Side-chain changes in a nanobody against a UspA domain-containing protein

Target, a UspA domain-containing protein: MSDNYLIVVGVDGSGGGRRALEWAVREAANRGGTVQAVASWRWDGIESDFVTVGTAAQERNRTVQMLDREIGELTRAVAAPVPVASEVVEGRAAEVLAAAARDADLLVLGSHGHSRFRHTVLGSVSEECVRKATCPVVVIPVPVPARSAAAEPALRG

Starting nanobody, numbered sequentially along the chain: EVQLVESGGGLVQPGGSLTLSCAASGFTVSKNIMAWYRQAPGKKRELVAGINENGYTFYMDSVKGRFTISRDNAKNSVYLQMNSLRAEDTAVYYCAAFPDPSSDPGSRRGYWGQGTLVTVSS

Backbone model:
Amino acid sequence: MSDNYLIVVGVDGSGGGRRALEWAVREAANRGGTVQAVASWRWDGIESDFVTVGTAAQERNRTVQMLDREIGELTRAVAAPVPVASEVVEGRAAEVLAAAARDADLLVLGSHGHSRFRHTVLGSVSEECVRKATCPVVVIPVPVPARSAAAEPALRG
Amino acid sequence: EVQLVESGGGLVQPGGSLTLSCAASGFTVSKNIMAWYRQAPGKKRELVAGINENGYTFYMDSVKGRFTISRDNAKNSVYLQMNSLRAEDTAVYYCAAFPDPSSDPGSRRGYWGQGTLVTVSS
Repeated sequence: MSDNYLIVVGVDGSGGGRRALEWAVREAANRGGTVQAVASWRWDGIESDFVTVGTAAQERNRTVQMLDREIGELTRAVAAPVPVASEVVEGRAAEVLAAAARDADLLVLGSHGHSRFRHTVLGSVSEECVRKATCPVVVIPVPVPARSAAAEPALRG
Repeated sequence: EVQLVESGGGLVQPGGSLTLSCAASGFTVSKNIMAWYRQAPGKKRELVAGINENGYTFYMDSVKGRFTISRDNAKNSVYLQMNSLRAEDTAVYYCAAFPDPSSDPGSRRGYWGQGTLVTVSS
């Protein structure tokens, strides 16, 4: 059991999550290990019962479909595949990931996800995961575009 | 209780064929990732082939076109058809399963059989 290297990676459909998944698969292949790709979903916290019931099922299904797509695309692209198990869990992303990584050898995350972001080194999920994790954490940098009118040439057209 | 029992290993000449079987109990093979690994003496264990819950298969490069993973849901079993065997295919072959870890965190490292020996000798 202890000789099987386990990497847990957070996947949220963003470029950061995709980069983290790719890195995790390559690292697991190098170590003869496996990957657990974890995606979270949660209720938006709205008080409406009707919205909550329908929205929860739709959000869970969207998350399942997103995770299946990300794993499928990567598996076709990687020359040295490894087993990539998927897990979709209801809850706050940082709490879900820290719990999933409790028994892992490594937790892998992108530096930022989908959220609107400020000029920070880490997004809120990755920052909280680094504080909570009980195993080493690898954070894969995601380029953060600077917002400057002077720096935006007409190439956007 | 999860159990994986491999069978079908043996001695075979180069260019020959073997079929490995893995009988699973305690979970449903069609709802989980199933894989075959192998380990030669003095070498790291390596992935040979896998099949996910959607039926998608994946293989290490050196076995593509020679090995085929399949499953039989009625028998709750997974197979590895090995053709055009070479000396470098000599190893102990392990069946592994990666069930949903939601109720048992220990399952994240997978469940493993005891292995079946394949020897390819000239």

All structures and binding outcomes here came from prediction, and none was measured.

1. I33F enlarged a CDR1 side chain that rested on target P83 and V84. By the model, this mutant was less likely to bind than the start. It could not be placed reliably, perhaps because the ring was too bulky for that spot.

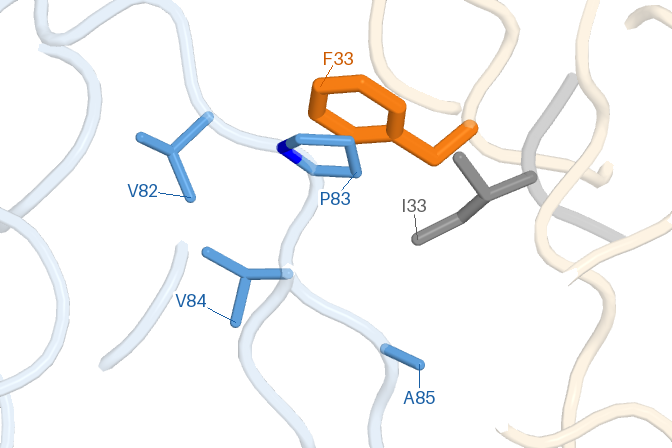
I33F near target P83 and V84, with the old side chain gray, the new one orange and target residues blue. These views use one predicted model apiece and draw its polar contacts as dashes; the text follows the consensus of the predictions, so the two can differ.

2. F58L/P105D changed a CDR2 ring lying against target P81, V82 and P83, and a CDR3 proline with no lasting contact. The mutant was expected to be a much weaker binder than the start. No dependable complex emerged, and either the lost ring or the altered loop could have been responsible.

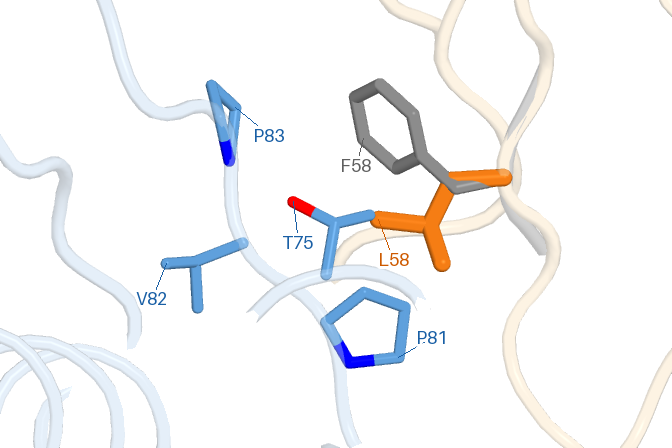
F58L overlaid on the earlier pose, beside target P81, V82 and P83.

3. F58Y added a hydroxyl to the same ring on target P81 to P83. Binding became far less likely, by the model. The pose was uncertain, but this nonpolar patch may have offered the hydroxyl neither room nor a partner.

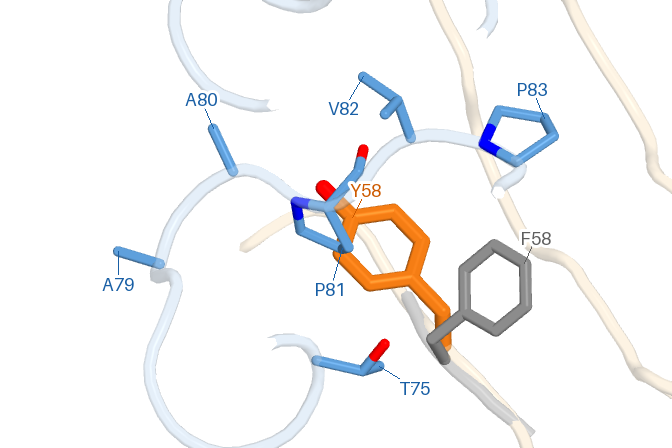
F58Y overlaid on the earlier pose, beside target A79 to P83.

4. P101L replaced a CDR3 proline that leaned on target E87. Expected to be a much stronger binder, this mutant became the best design so far. Leucine kept that contact, and binder R108 gained a salt bridge to target D103. Removing proline's backbone constraint probably let the loop settle better.

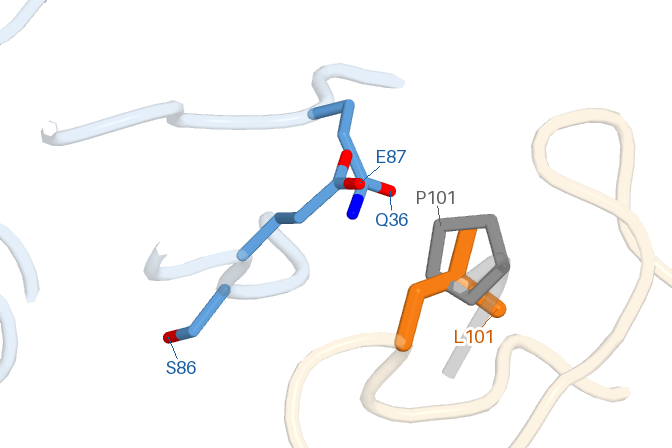
P101L with target Q36, S86 and E87.

5. F58I, made with P101L retained, put a branched aliphatic group in place of the ring covering target P81 to P83. The model made this mutant far less likely to bind. It had no reliable pose, suggesting that hydrophobicity alone could not replace a flat ring against the prolines.

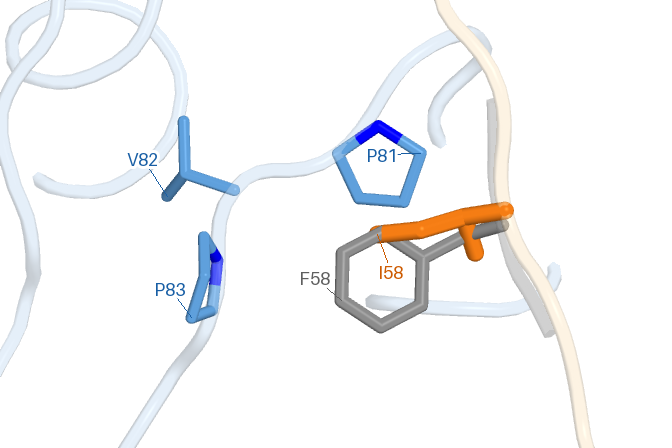
F58I with target P81, V82 and P83.

6. P99D introduced a charge where a CDR3 proline grazed target A85. A much weaker binder was expected. No convincing complex formed, and so faint a contact did not explain the loss; the proline may have helped shape the loop.

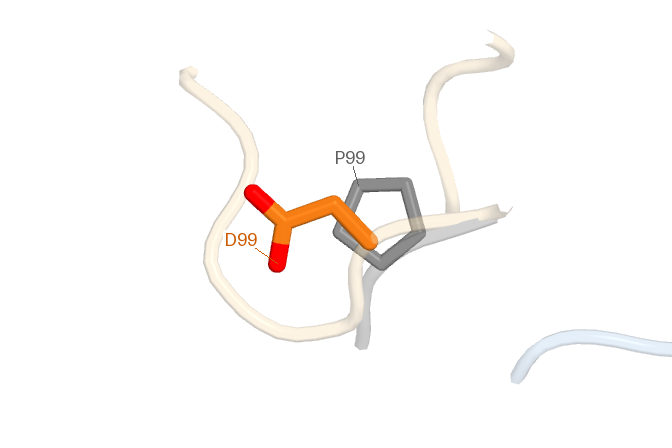
P99D overlaid on the earlier pose, with no target residue near enough to draw.

7. F58P/D100L removed the ring on target P81 to P83 and a CDR3 aspartate that brushed target S86. By the model, the pair was far less likely to bind. Binder P58 held no steady contact, L100 made only glancing ones, and R108 lost its salt bridge to target E87. The missing ring was a plausible cause, though not isolated here.

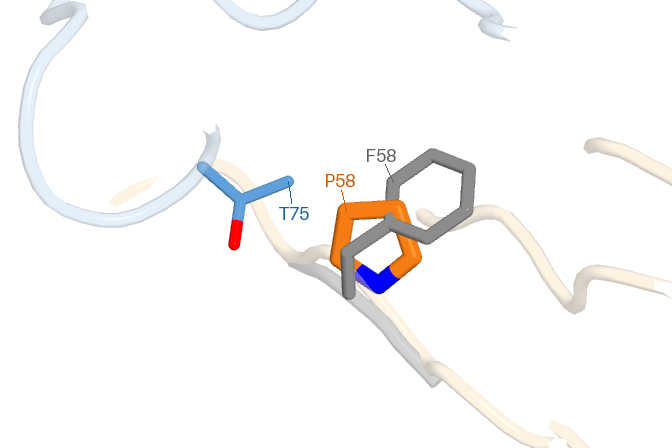
F58P near target T75, with the old binder overlaid on the new pose.

8. I33F/Y56E/D100L changed I33, now against target P83 and A85, a CDR2 tyrosine without steady contacts, and the aspartate beside target S86. This combination was expected to be a much weaker binder. Binder L100 gained a backbone hydrogen bond to target S86, but F58 left target P83 and R108 lost target D103. Crowding by F33 may have contributed.

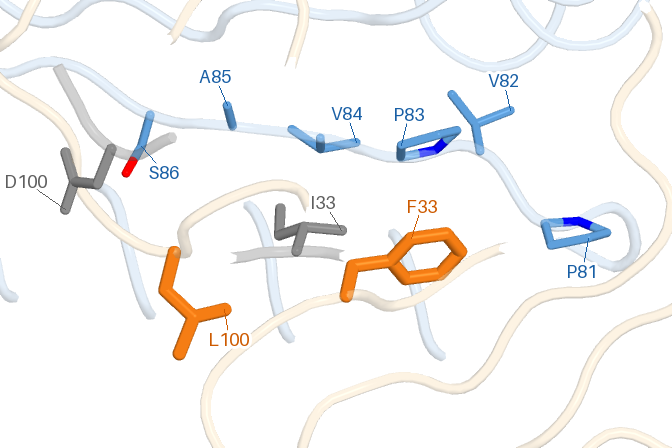
I33F and D100L with target P81 to S86.

9. R108S shortened a CDR3 arginine that lay against target Q36 and A100 and formed salt bridges with target E87 and D103. The mutant was far less likely to bind, by the model. Its placement was uncertain, and a short, neutral serine presumably could not span the two acids.

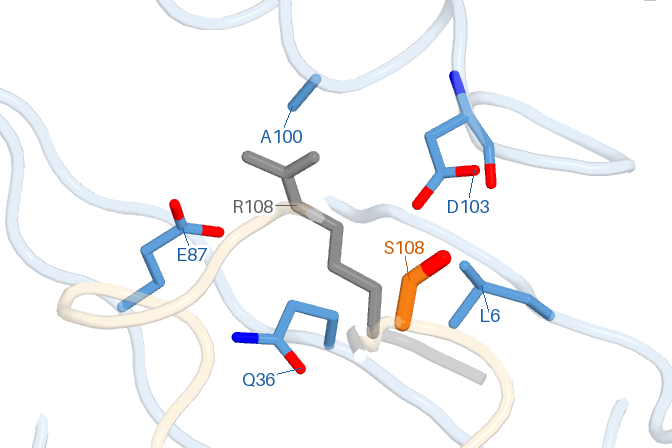
R108S overlaid on the earlier pose, with target Q36, E87, A100 and D103.

10. F98N exchanged a CDR3 ring resting on target T34 and P83 for a small amide. The expectation was a much weaker binder. The model found no trustworthy pose, probably because nonpolar cover over that patch was lost.

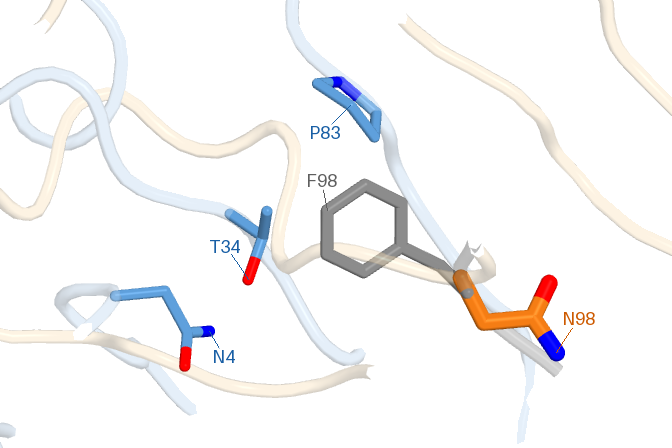
F98N overlaid on the earlier pose, with target N4, T34 and P83.

11. Y56K/L101T/R109L altered the unengaged tyrosine, the leucine on target E87, and a CDR3 arginine. That arginine hydrogen-bonded to target N4, touched L6 and paired with D105. By the model, binding was far less likely. No pose was reliable; losing the salt bridge plausibly hurt, but the three effects could not be separated.

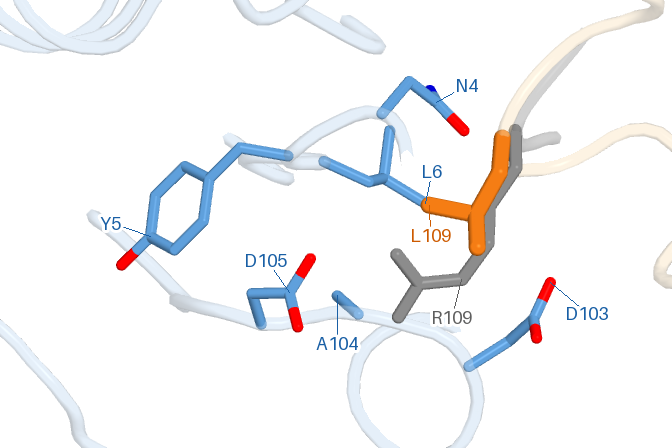
R109L overlaid on the earlier pose, with target N4, L6 and D105.

12. I33V/D100T trimmed the side chain on target P83 and A85 and neutralized the one skimming target S86. The mutant was expected to be a stronger binder, and both changes joined P101L in the best design so far. Binder V33 kept target P83, T100 met target A85, and L101 shifted from target E87 to V64. Less bulk or less charge may have helped CDR3 reseat.

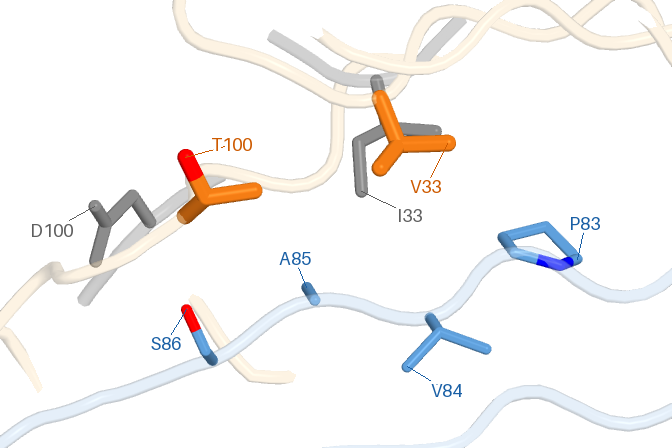
I33V and D100T with target P83 to S86.

13. P99W/T100Q enlarged the proline lightly touching target A85 and S86 and the threonine resting on A85. The model rated it less likely to bind. Although binder W99 made a backbone hydrogen bond to target Q36, Q100 only grazed the surface and L101 lost target V64. The larger residues may have displaced the loop.

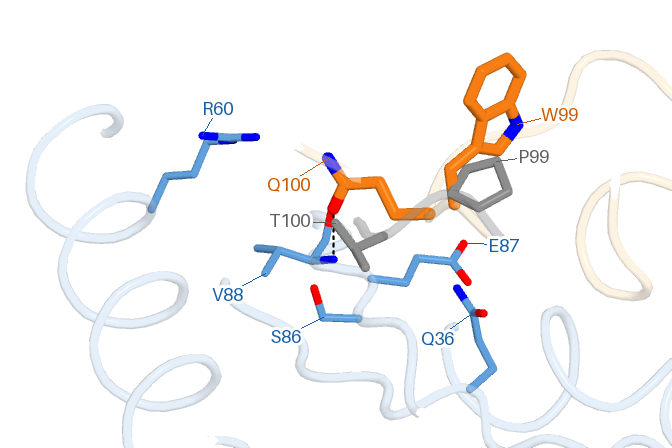
P99W and T100Q near target Q36, S86 and E87, with the old binder overlaid on the new pose.

14. Y56Q/L101I/R108H replaced the tyrosine now on target T75, the leucine on target V64, and the arginine bridging target E87 and D103. A much weaker binder was expected. Binder Q56 made faint contacts, I101 moved to target Q36 and A100, and H108 touched target L6 and D103 without salt bridges. Histidine, shorter and mostly neutral, probably accounted for part of the loss.

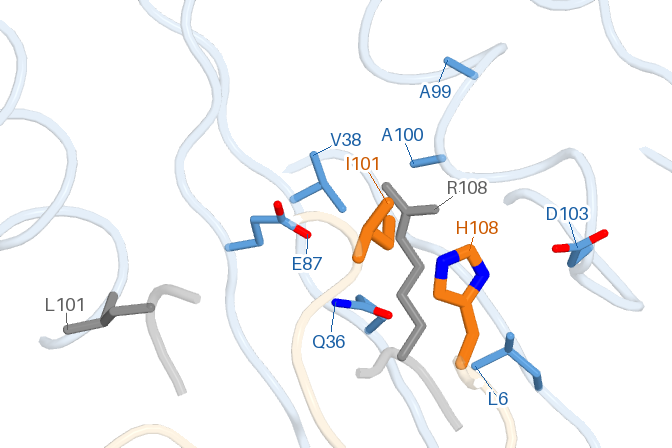
L101I and R108H with target L6, Q36, E87, A100 and D103.

15. Y56N alone removed the ring lying on target T75. This mutant was less likely to bind, by the model. Asparagine found no steady partner, so the tyrosine's contact with the target helix had apparently been useful.

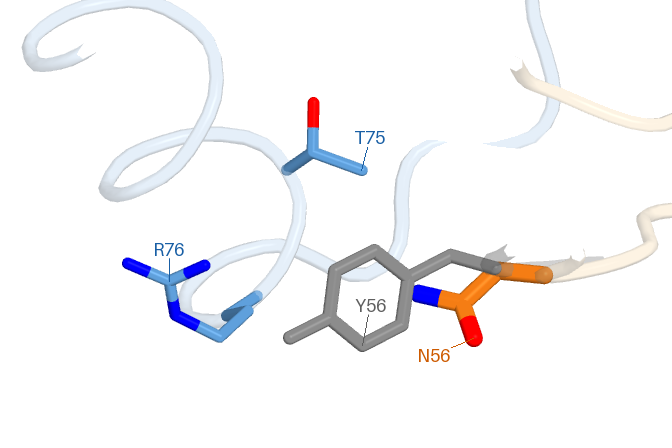
Y56N with target T75 and R76.

16. N52Y/E53N/Y56N changed three CDR2 residues: N52 grazed target T75, E53 sat near the like-charged target D68, and Y56 lay on T75. The mutant was expected to be a stronger binder and became the best design so far. Binder Y52 settled against target T75 and V84 and hydrogen-bonded to the V82 backbone, while L101 added target L67 and D68. Both new asparagines touched only lightly. Since Y56N alone had hurt, the gain probably came from the new ring, relief of charge repulsion, or both.

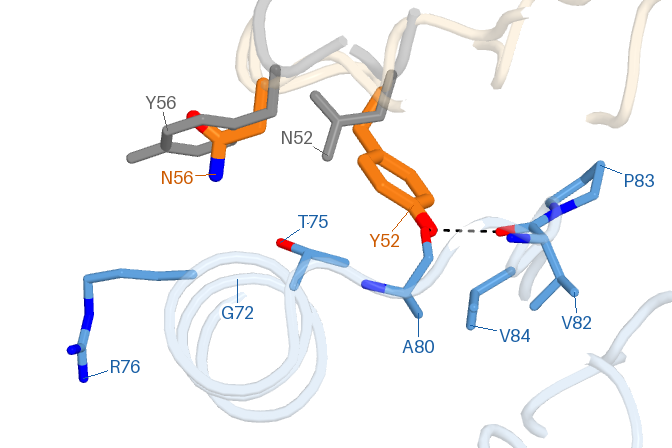
N52Y and Y56N with target T75, R76, V82 and V84.

17. S102P/R108N changed a CDR3 serine whose backbone paired with target S86 and V88, and the arginine between target E87 and D103. By the model, binding became far less likely. Binder P102 merely brushed target E87, and N108 reached only target L6. Proline lacks a backbone NH and asparagine lacks charge, so either could have contributed.

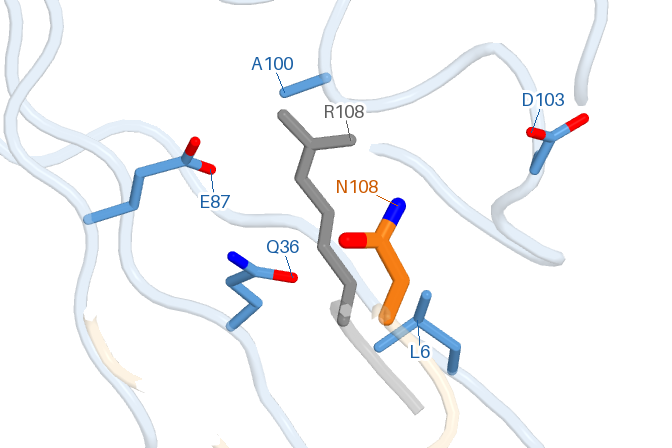
R108N with target L6, E87 and D103.

18. F98W enlarged the ring on target T34 and P83. The mutant was about as likely to bind, by the model, and was not carried forward. Tryptophan kept both contacts and added target A85, suggesting room for a larger aromatic but no clear benefit.

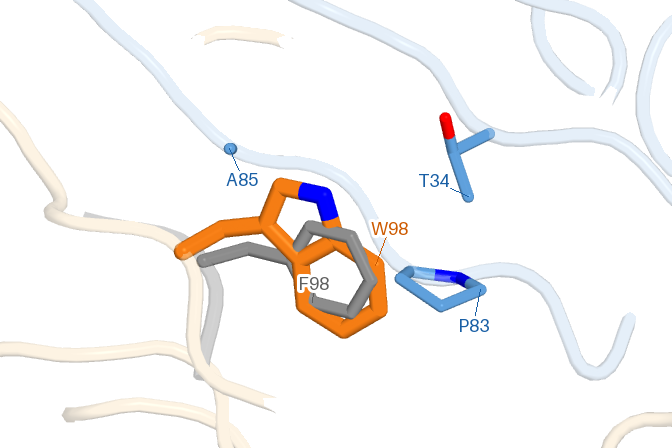
F98W with target T34, P83 and A85.

The best design overall was mutant 16, carrying I33V/N52Y/E53N/Y56N/D100T/P101L, and it was expected to be a much stronger binder than the start.

Final sequence: EVQLVESGGGLVQPGGSLTLSCAASGFTVSKNVMAWYRQAPGKKRELVAGIYNNGNTFYMDSVKGRFTISRDNAKNSVYLQMNSLRAEDTAVYYCAAFPTLSSDPGSRRGYWGQGTLVTVSS

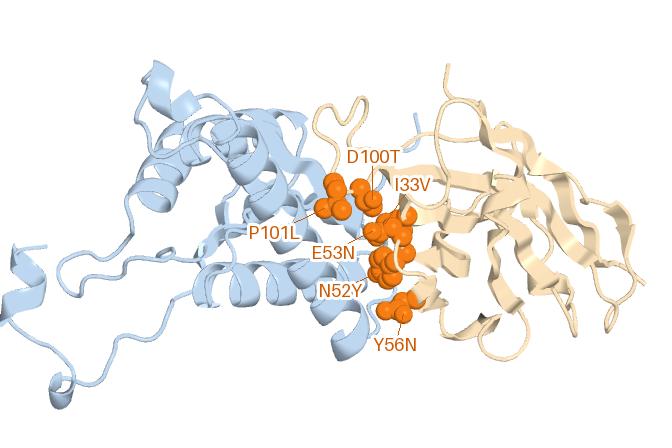
The final complex, with the target pale blue, the binder pale orange and side chains that differ from the start as orange spheres.

The predictions favored a binder that covered the target's P81 to P83 loop with nonpolar groups: phenylalanine at binder position 58, an aromatic at 98 and a modest aliphatic side chain at 33. They also favored arginine at 108 for target E87 and D103 and, on less direct evidence, at 109 for target D3 and D105. In CDR3, binder P99, L101 and S102 paired backbones with the target strand at S86 and V88, while the leucine side chain reached the target helix at V64 to D68.

Binder Y52, N53 and T100 were favored only within combinations. The predictions argued against replacing binder F58, even with tyrosine, adding bulk at 33, putting a small polar residue at 98, disturbing P99, or removing the charge at 108.